# Variants of a nanobody designed against a Nostocales Hfq-related domain-containing protein

The starting design is a 118-residue nanobody (VHH) that has no reliably modelled position on its target, an Hfq-related domain-containing protein from Nostocales. All structures and effects on binding described here come from computation, not measurement.

Target sequence: MLTTEFDTSLPSIRQVQTLIKQTAVVEFKLLTGDLLTGRVIWQDPNCVCIVDENSQQTTVWKQAIAYIKSVNS

Starting nanobody: QVQLQESGGGLVQPGGSLRLSCAASGSISDDYVVGWYRQVPGKERELVATIFLDDSTTFADSARGRFTISRGNAKNTVYLQMNNLKPEDTAVYYCWSIRTYGYPEETWGQGTQVTVSS

Folding the sequences together gives this model.
Amino acid sequence: MLTTEFDTSLPSIRQVQTLIKQTAVVEFKLLTGDLLTGRVIWQDPNCVCIVDENSQQTTVWKQAIAYIKSVNS
Amino acid sequence: QVQLQESGGGLVQPGGSLRLSCAASGSISDDYVVGWYRQVPGKERELVATIFLDDSTTFADSARGRFTISRGNAKNTVYLQMNNLKPEDTAVYYCWSIRTYGYPEETWGQGTQVTVSS
Repeated sequence: MLTTEFDTSLPSIRQVQTLIKQTAVVEFKLLTGDLLTGRVIWQDPNCVCIVDENSQQTTVWKQAIAYIKSVNS
Repeated sequence: QVQLQESGGGLVQPGGSLRLSCAASGSISDDYVVGWYRQVPGKERELVATIFLDDSTTFADSARGRFTISRGNAKNTVYLQMNNLKPEDTAVYYCWSIRTYGYPEETWGQGTQVTVSS
């Protein structure tokens, strides 16, 4: 079987897609201890891609994320 | 699959303005993030402007304050307005888009040359 599951019924996938549609500024804490902040521009089954205020893109493998939170101020 | 076609490049004097257009073969207003990259020969491509799903925008430091990015009335067009152009803005400019839903599919235009010379 060659298809990769991108199941939009999963709350985690829906949460990220909502953040993309709202163009929310999101904070990502990585298992490495790094903290990334930016807007998510896309996701696939394994990754999210973030653009910061200086147009710097970072692709993050989802398994490396400890937590996500929206930055409201 | 969406295909992108740039236009509006050309030769302009420093301080001048150009408006680049990106025409898509289909709608890019829903679930697509669109941006403009530029590339100087021998350097990596630089993302200079992005328009998000809610039409908010971000810019590279080199472009902030001089460039604006917008969507057209039709769902298949994005514009890059470049003002107060400088010789260092000389590059090939590429329209770029990515669908954010499902399996993101990246699409690039073929590029349009912008030359700023005194």

Residues are numbered sequentially along each chain, not by an antibody scheme. Each variant is built from, and compared with, the best design so far, called the baseline.

## 1. p.Leu53Pro and p.Thr58Leu

Together, the CDR2 changes p.Leu53Pro and p.Thr58Leu are predicted to be beneficial. The nanobody now adopts a defined position, with its Pro53 against target Lys21 and its Leu58 against target Arg39. Both nonpolar side chains may suit the aliphatic stems of these basic residues, and proline may also stiffen the loop, but their contributions cannot be separated. This variant becomes the baseline.

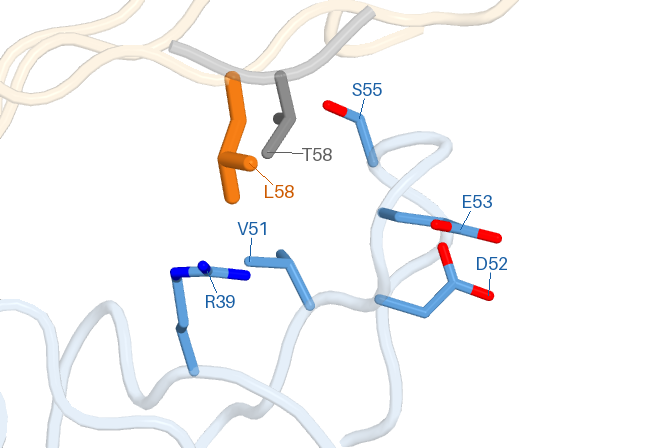
The p.Thr58Leu change near target Arg39, Val51 and Ser55, with the old side chain gray, the new one orange and target residues blue. Dashes in these pictures mark polar contacts in a single prediction; only those that persist from model to model count as bonds in the text.

## 2. p.Ser56Gly, p.Thr100Ile and p.Tyr101Ser

Combining p.Ser56Gly in CDR2 with p.Thr100Ile and p.Tyr101Ser in CDR3 is predicted to be beneficial. Gly56 gives up most of serine's contact with target Thr23. Ile100 keeps a backbone hydrogen bond to target Gln17 and extends its packing beyond Ile20 to Gln17 and Lys21. Ser101 hydrogen-bonds to target Lys21, whereas tyrosine only grazed Gln17.

Elsewhere, binder Phe52 trades target Arg39 for Ile20, and binder Asp54 reaches Gln22. A closer fit to the target helix plausibly explains the gain, and all three changes are kept.

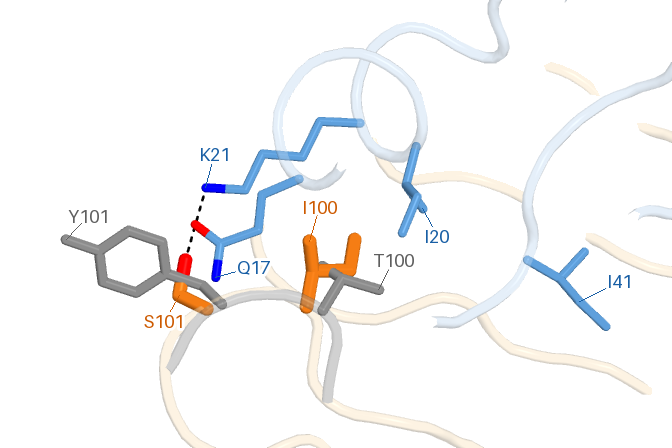
The p.Thr100Ile and p.Tyr101Ser changes with target Gln17, Ile20, Lys21 and Ile41.

## 3. p.Asp30Ser, p.Phe52Ile and p.Pro104Phe

A strongly deleterious effect is predicted for p.Asp30Ser, p.Phe52Ile and p.Pro104Phe, one in each CDR. The nanobody can no longer be placed reliably. In the baseline, Asp30 only brushes target Lys21, but Phe52 rests on target Ile20, Thr23 and Ile41, and Pro104 on target Phe6, Gln43 and Asp44. Losing either the aromatic ring or the compact proline could be responsible. The baseline stands.

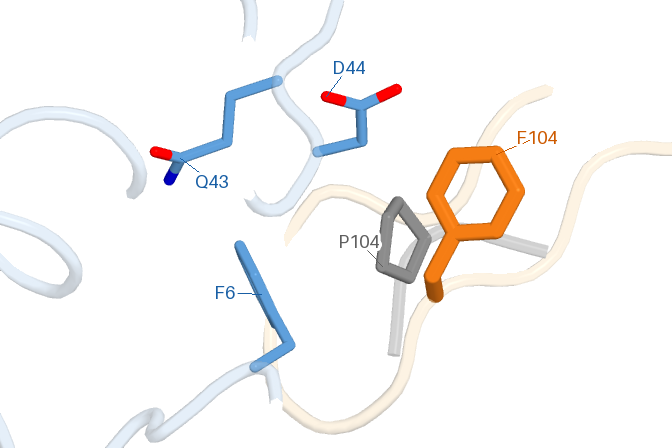
The p.Pro104Phe change, laid onto the baseline pose, with target Phe6, Gln43 and Asp44.

## 4. p.Tyr103Glu

On its own, p.Tyr103Glu in CDR3 is predicted to be strongly deleterious. Tyrosine lies against target Phe6, which glutamate scarcely reaches. A charged carboxylate is probably a poor substitute for a ring beside this nonpolar side chain, and Tyr103 stays.

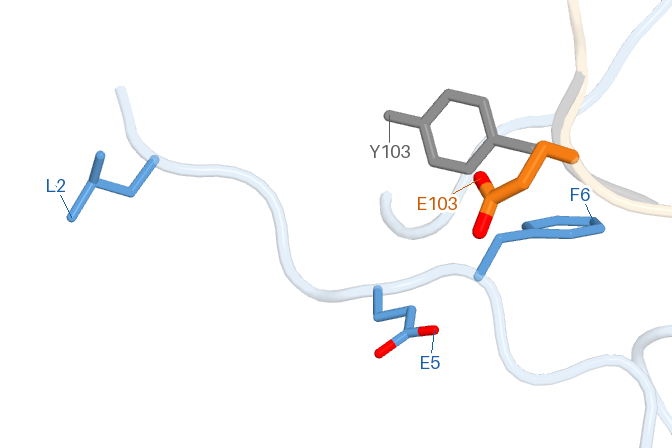
The p.Tyr103Glu change with target Leu2, Glu5 and Phe6.

## 5. p.Tyr103Phe

Removing just the hydroxyl, through p.Tyr103Phe, is predicted to be deleterious. The ring still meets target Phe6 and adds Pro45, while binder Tyr37 gains packing against target Gln57, so the contacts do not explain the decline. The milder penalty than with glutamate suggests that the ring supplies part of tyrosine's value. The change is dropped.

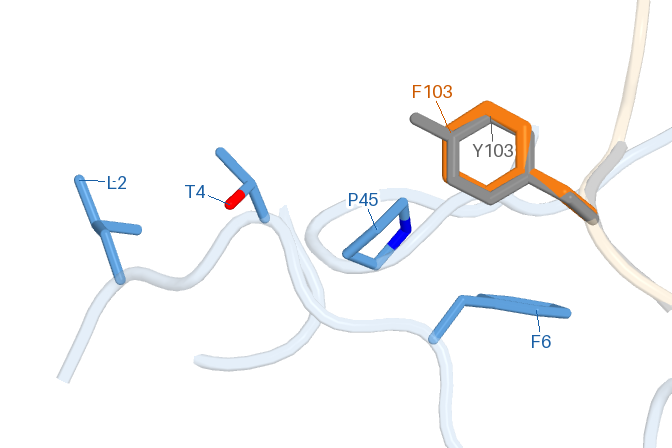
The p.Tyr103Phe change with target Leu2, Thr4, Phe6 and Pro45.

## 6. p.Phe52Leu and p.Leu58Phe

The CDR2 pair p.Phe52Leu and p.Leu58Phe is predicted to be strongly deleterious, leaving no dependable model of the complex. The swap takes a ring away from target Ile20, Thr23 and Ile41 and adds one where leucine fits against target Arg39 and Val51. It may underfill one site, crowd the other, or both. Neither change is retained.

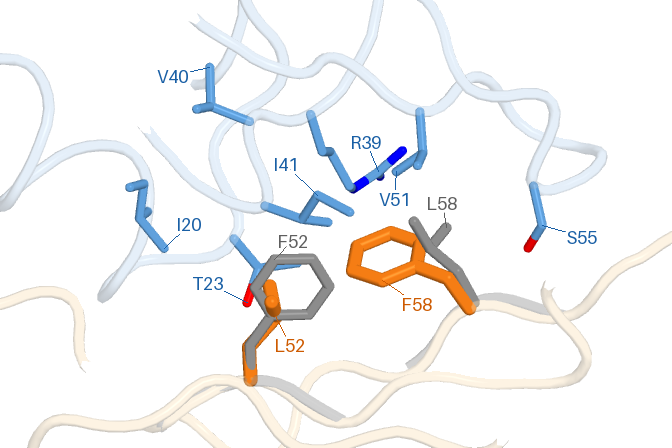
The p.Phe52Leu and p.Leu58Phe changes, laid onto the baseline pose, with target Ile20, Thr23, Arg39, Ile41 and Val51.

## 7. p.Phe59Ile and p.Ile98Val

With p.Phe59Ile in CDR2 and p.Ile98Val in CDR3, the predicted effect is neutral. Either residue at 59 only skims target Glu53, Asn54 and Ser55, and Val98 preserves isoleucine's contact with target Trp42. Binder Tyr37, Leu47 and Phe52 gain packing against target Gln57, Val51 and Arg39, respectively, without net benefit. Both sites seem to tolerate a smaller hydrophobic residue, at least together, but the baseline is unchanged.

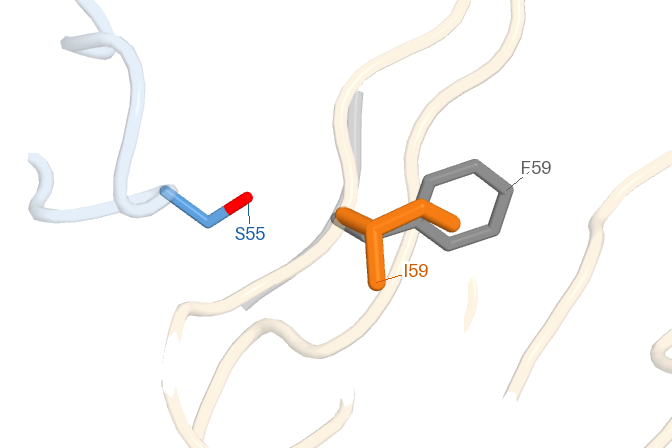
The p.Phe59Ile change with target Ser55.

## 8. p.Gly56Ser, p.Ile100Thr and p.Ser101Trp

Two reversions, p.Gly56Ser and p.Ile100Thr, combined with p.Ser101Trp are predicted to be strongly deleterious. Ser56 hydrogen-bonds to target Thr23. Thr100 adds a hydrogen bond to target Gln17 and lies against Ile20 and Trp42, while Trp101 meets target Thr8 and Gln17.

However, target Lys21 loses its hydrogen bond to binder residue 101 and its packing with residues 53 and 100, and binder Asp54 no longer packs against target Gln22. The new contacts apparently cannot offset a looser hold on this end of the helix. The variant is set aside.

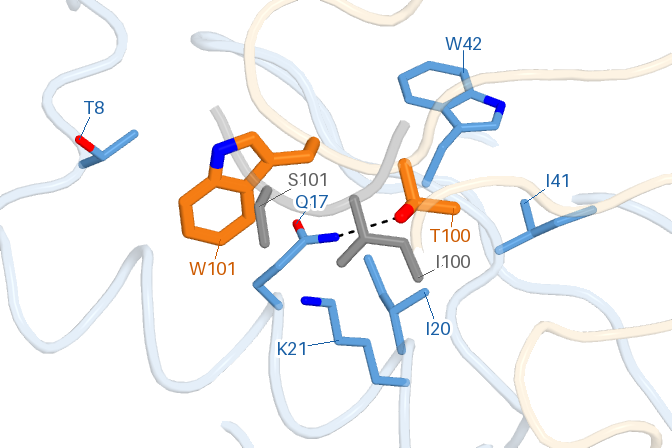
The p.Ile100Thr and p.Ser101Trp changes with target Thr8, Gln17, Ile20, Lys21 and Trp42.

## 9. p.Val33Phe

In CDR1, p.Val33Phe is predicted to be strongly deleterious. Valine sits against target Ile41, whereas phenylalanine leaves the nanobody without a clear docking position. The space probably accommodates a small branched side chain but not a ring, and Val33 remains.

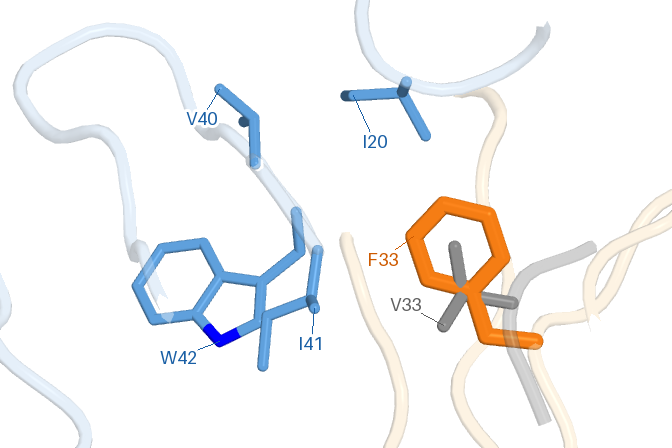
The p.Val33Phe change with target Ile20, Val40, Ile41 and Trp42.

## 10. p.Asp30Ser and p.Asp31Tyr

The adjacent CDR1 changes p.Asp30Ser and p.Asp31Tyr are predicted to be strongly deleterious, and the binding geometry becomes uncertain. Both remove negative charge near target Lys21. Binder Asp31 forms a salt bridge with that lysine while Asp30 is peripheral, making position 31 the likelier cause, although it is not tested alone. Both aspartates are kept.

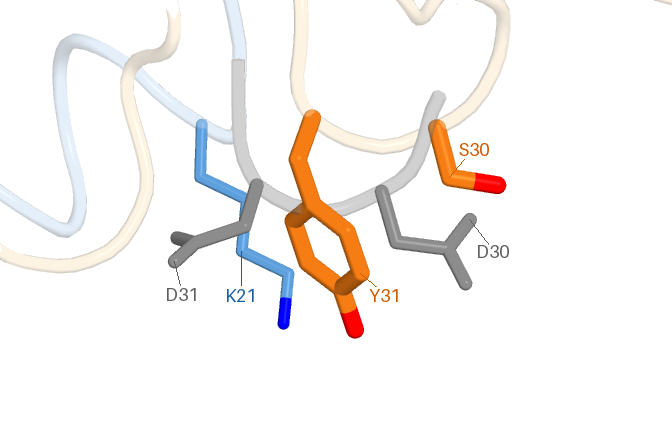
The p.Asp30Ser and p.Asp31Tyr changes with target Lys21.

## 11. p.Ile100Val and p.Gly102Met

Pairing p.Ile100Val with p.Gly102Met in CDR3 is predicted to be strongly deleterious. No trustworthy complex emerges. Valine shortens a side chain that covers target Gln17, Ile20 and Lys21, and methionine adds bulk where glycine passes close to target Phe6, Thr8 and Gln17. Lost packing, crowding or an altered loop shape could each contribute. The baseline holds.

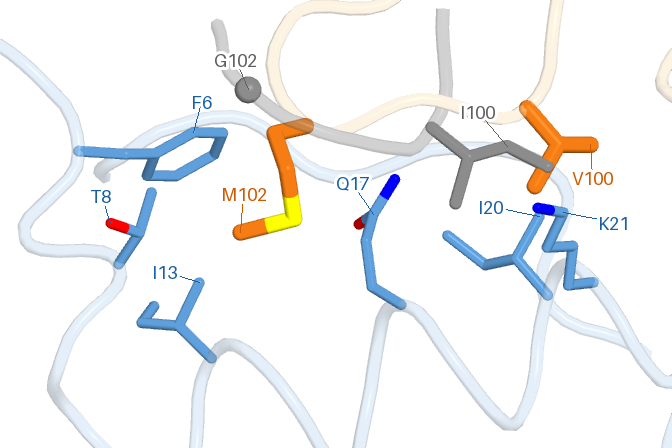
The p.Ile100Val and p.Gly102Met changes with target Phe6, Thr8, Gln17, Ile20 and Lys21.

## 12. p.Asp54Glu and p.Ile100Leu

The prediction for p.Asp54Glu in CDR2 with p.Ile100Leu in CDR3 is deleterious. Leu100 reproduces isoleucine's contacts. Glu54 rests on target Lys21, giving up aspartate's packing with Gln22 and hydrogen bond to Thr23. Binder Asp31 also loses its salt bridge, and binder Leu47 its packing with target Ser55. The longer acid may disturb this polar network, though leucine could share responsibility. Neither change is adopted.

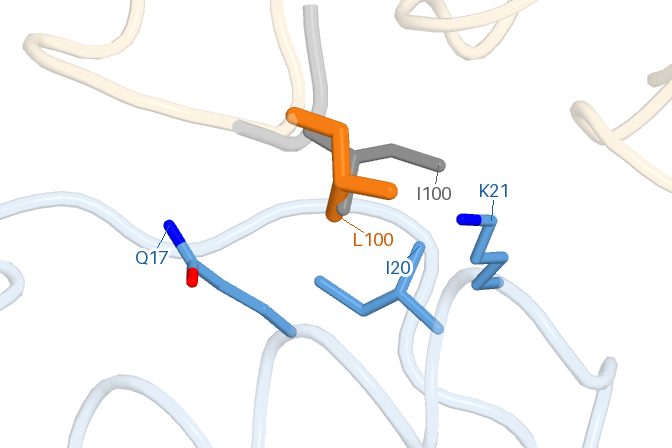
The p.Ile100Leu change with target Gln17, Ile20 and Lys21.

## 13. p.Phe52Arg and p.Gly56Thr

Introducing p.Phe52Arg and p.Gly56Thr into CDR2 is predicted to be strongly deleterious, with the nanobody's placement unresolved. Arginine brings charge to a site facing target Ile20 and Ile41, near the like-charged Arg39. Threonine adds a branched side chain where glycine just reaches target Thr23. Either could disrupt the fit, and both are discarded.

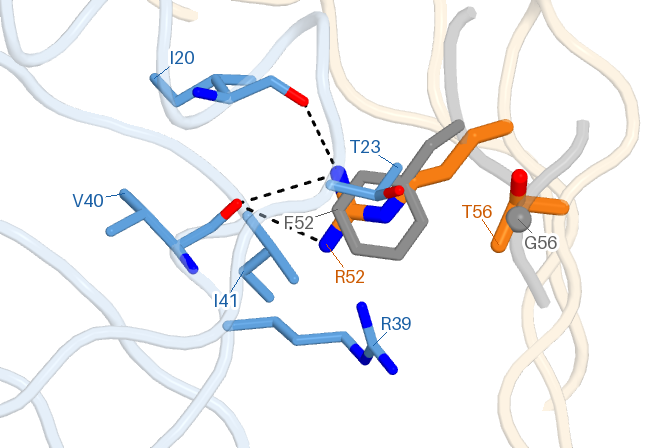
The p.Phe52Arg and p.Gly56Thr changes with target Ile20, Thr23, Arg39 and Ile41.

## 14. p.Asp30Trp, p.Phe52Ser and p.Gly102Ser

Across the three CDRs, p.Asp30Trp, p.Phe52Ser and p.Gly102Ser are jointly predicted to be strongly deleterious. The complex is again poorly defined. Ser52 probably cannot cover target Ile20, Thr23 and Ile41 as phenylalanine does, but the other changes add bulk near target Lys21 and Gln17 and may also matter. The baseline is retained.

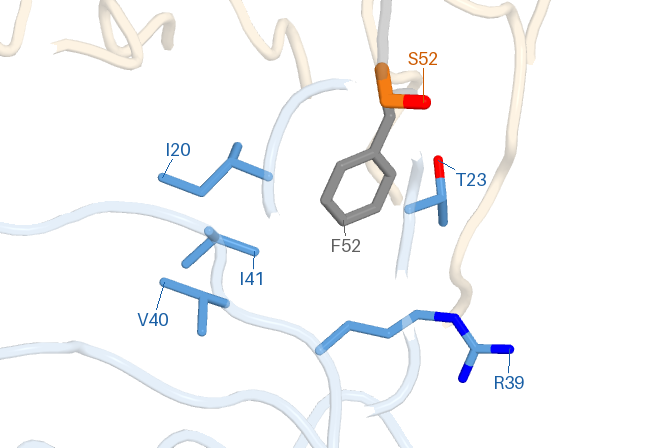
The p.Phe52Ser change, laid onto the baseline pose, with target Ile20, Thr23, Arg39 and Ile41.

## 15. p.Arg99Tyr

The CDR3 change p.Arg99Tyr is predicted to be beneficial. Neither side chain contacts the target consistently, so the effect appears indirect, perhaps through loop shape or removal of a positive charge. Binder Asp54 gains a backbone-to-backbone hydrogen bond with target Lys21, and binder Tyr37 and Phe52 gain packing against target Gln57 and Arg39, respectively. In exchange, binder Ile100 and Pro104 lose packing with target Gln17 and Gln43. This variant becomes the baseline.

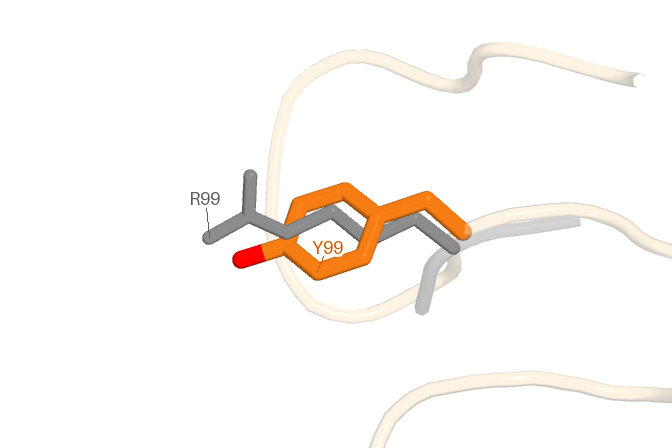
The p.Arg99Tyr change, with no target residue near enough to be drawn.

## 16. p.Gly102Arg

A strongly deleterious effect is predicted for p.Gly102Arg in CDR3. Glycine lightly contacts target Phe6, Thr8 and Gln17, whereas arginine leaves no convincing binding arrangement. As with the methionine and serine variants, which carry other changes too, the site may lack room for a side chain or need glycine's backbone flexibility. Gly102 stays.

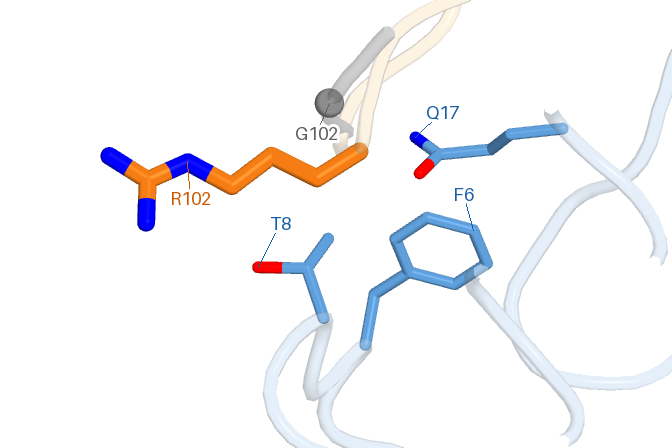
The p.Gly102Arg change with target Phe6, Thr8 and Gln17.

## Best design and target preferences

Variant 15 is the best design overall, with a confidently modelled interface and a large predicted improvement over the start. It carries p.Leu53Pro, p.Ser56Gly, p.Thr58Leu, p.Arg99Tyr, p.Thr100Ile and p.Tyr101Ser.

Final nanobody: QVQLQESGGGLVQPGGSLRLSCAASGSISDDYVVGWYRQVPGKERELVATIFPDDGTLFADSARGRFTISRGNAKNTVYLQMNNLKPEDTAVYYCWSIYISGYPEETWGQGTQVTVSS

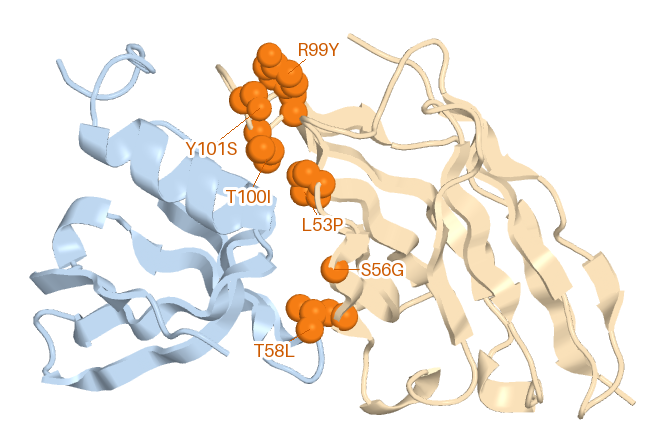
The final complex, with the target pale blue, the binder pale orange and side chains that differ from the start as orange spheres.

The predictions favor a binder that surrounds Lys21 on the target helix. Binder Asp31 supplies a salt bridge, the small polar Ser101 a hydrogen bond, and Pro53 and Ile100 nonpolar packing. A short acid at binder position 54 hydrogen-bonds to target Thr23, while the backbone of residue 100 engages target Gln17.

On the target's strands, they favor hydrophobic side chains of matched size: phenylalanine at binder position 52 and valine at 33 over Ile41, leucine at 58 against Arg39 and Val51, and tryptophan at 96 with an aliphatic residue at 98 against Trp42. Binder Tyr103 and Pro104 cover target Phe6, and tyrosine is preferred to arginine at 99 despite lacking steady contact. Binder Tyr37, Leu47, Phe59, Ala60, Asp61 and Arg64 extend the interface along the target from Glu53 to Gln57, largely through hydrogen bonds, although only position 59 is varied.

Single changes argue against a bulky ring at binder position 33, arginine at 102, and glutamate or, less severely, phenylalanine at 103. Combined changes suggest, with less certainty, that a design should also avoid replacing Phe52, removing the CDR1 aspartates, lengthening Asp54 or placing a large aromatic residue at 101.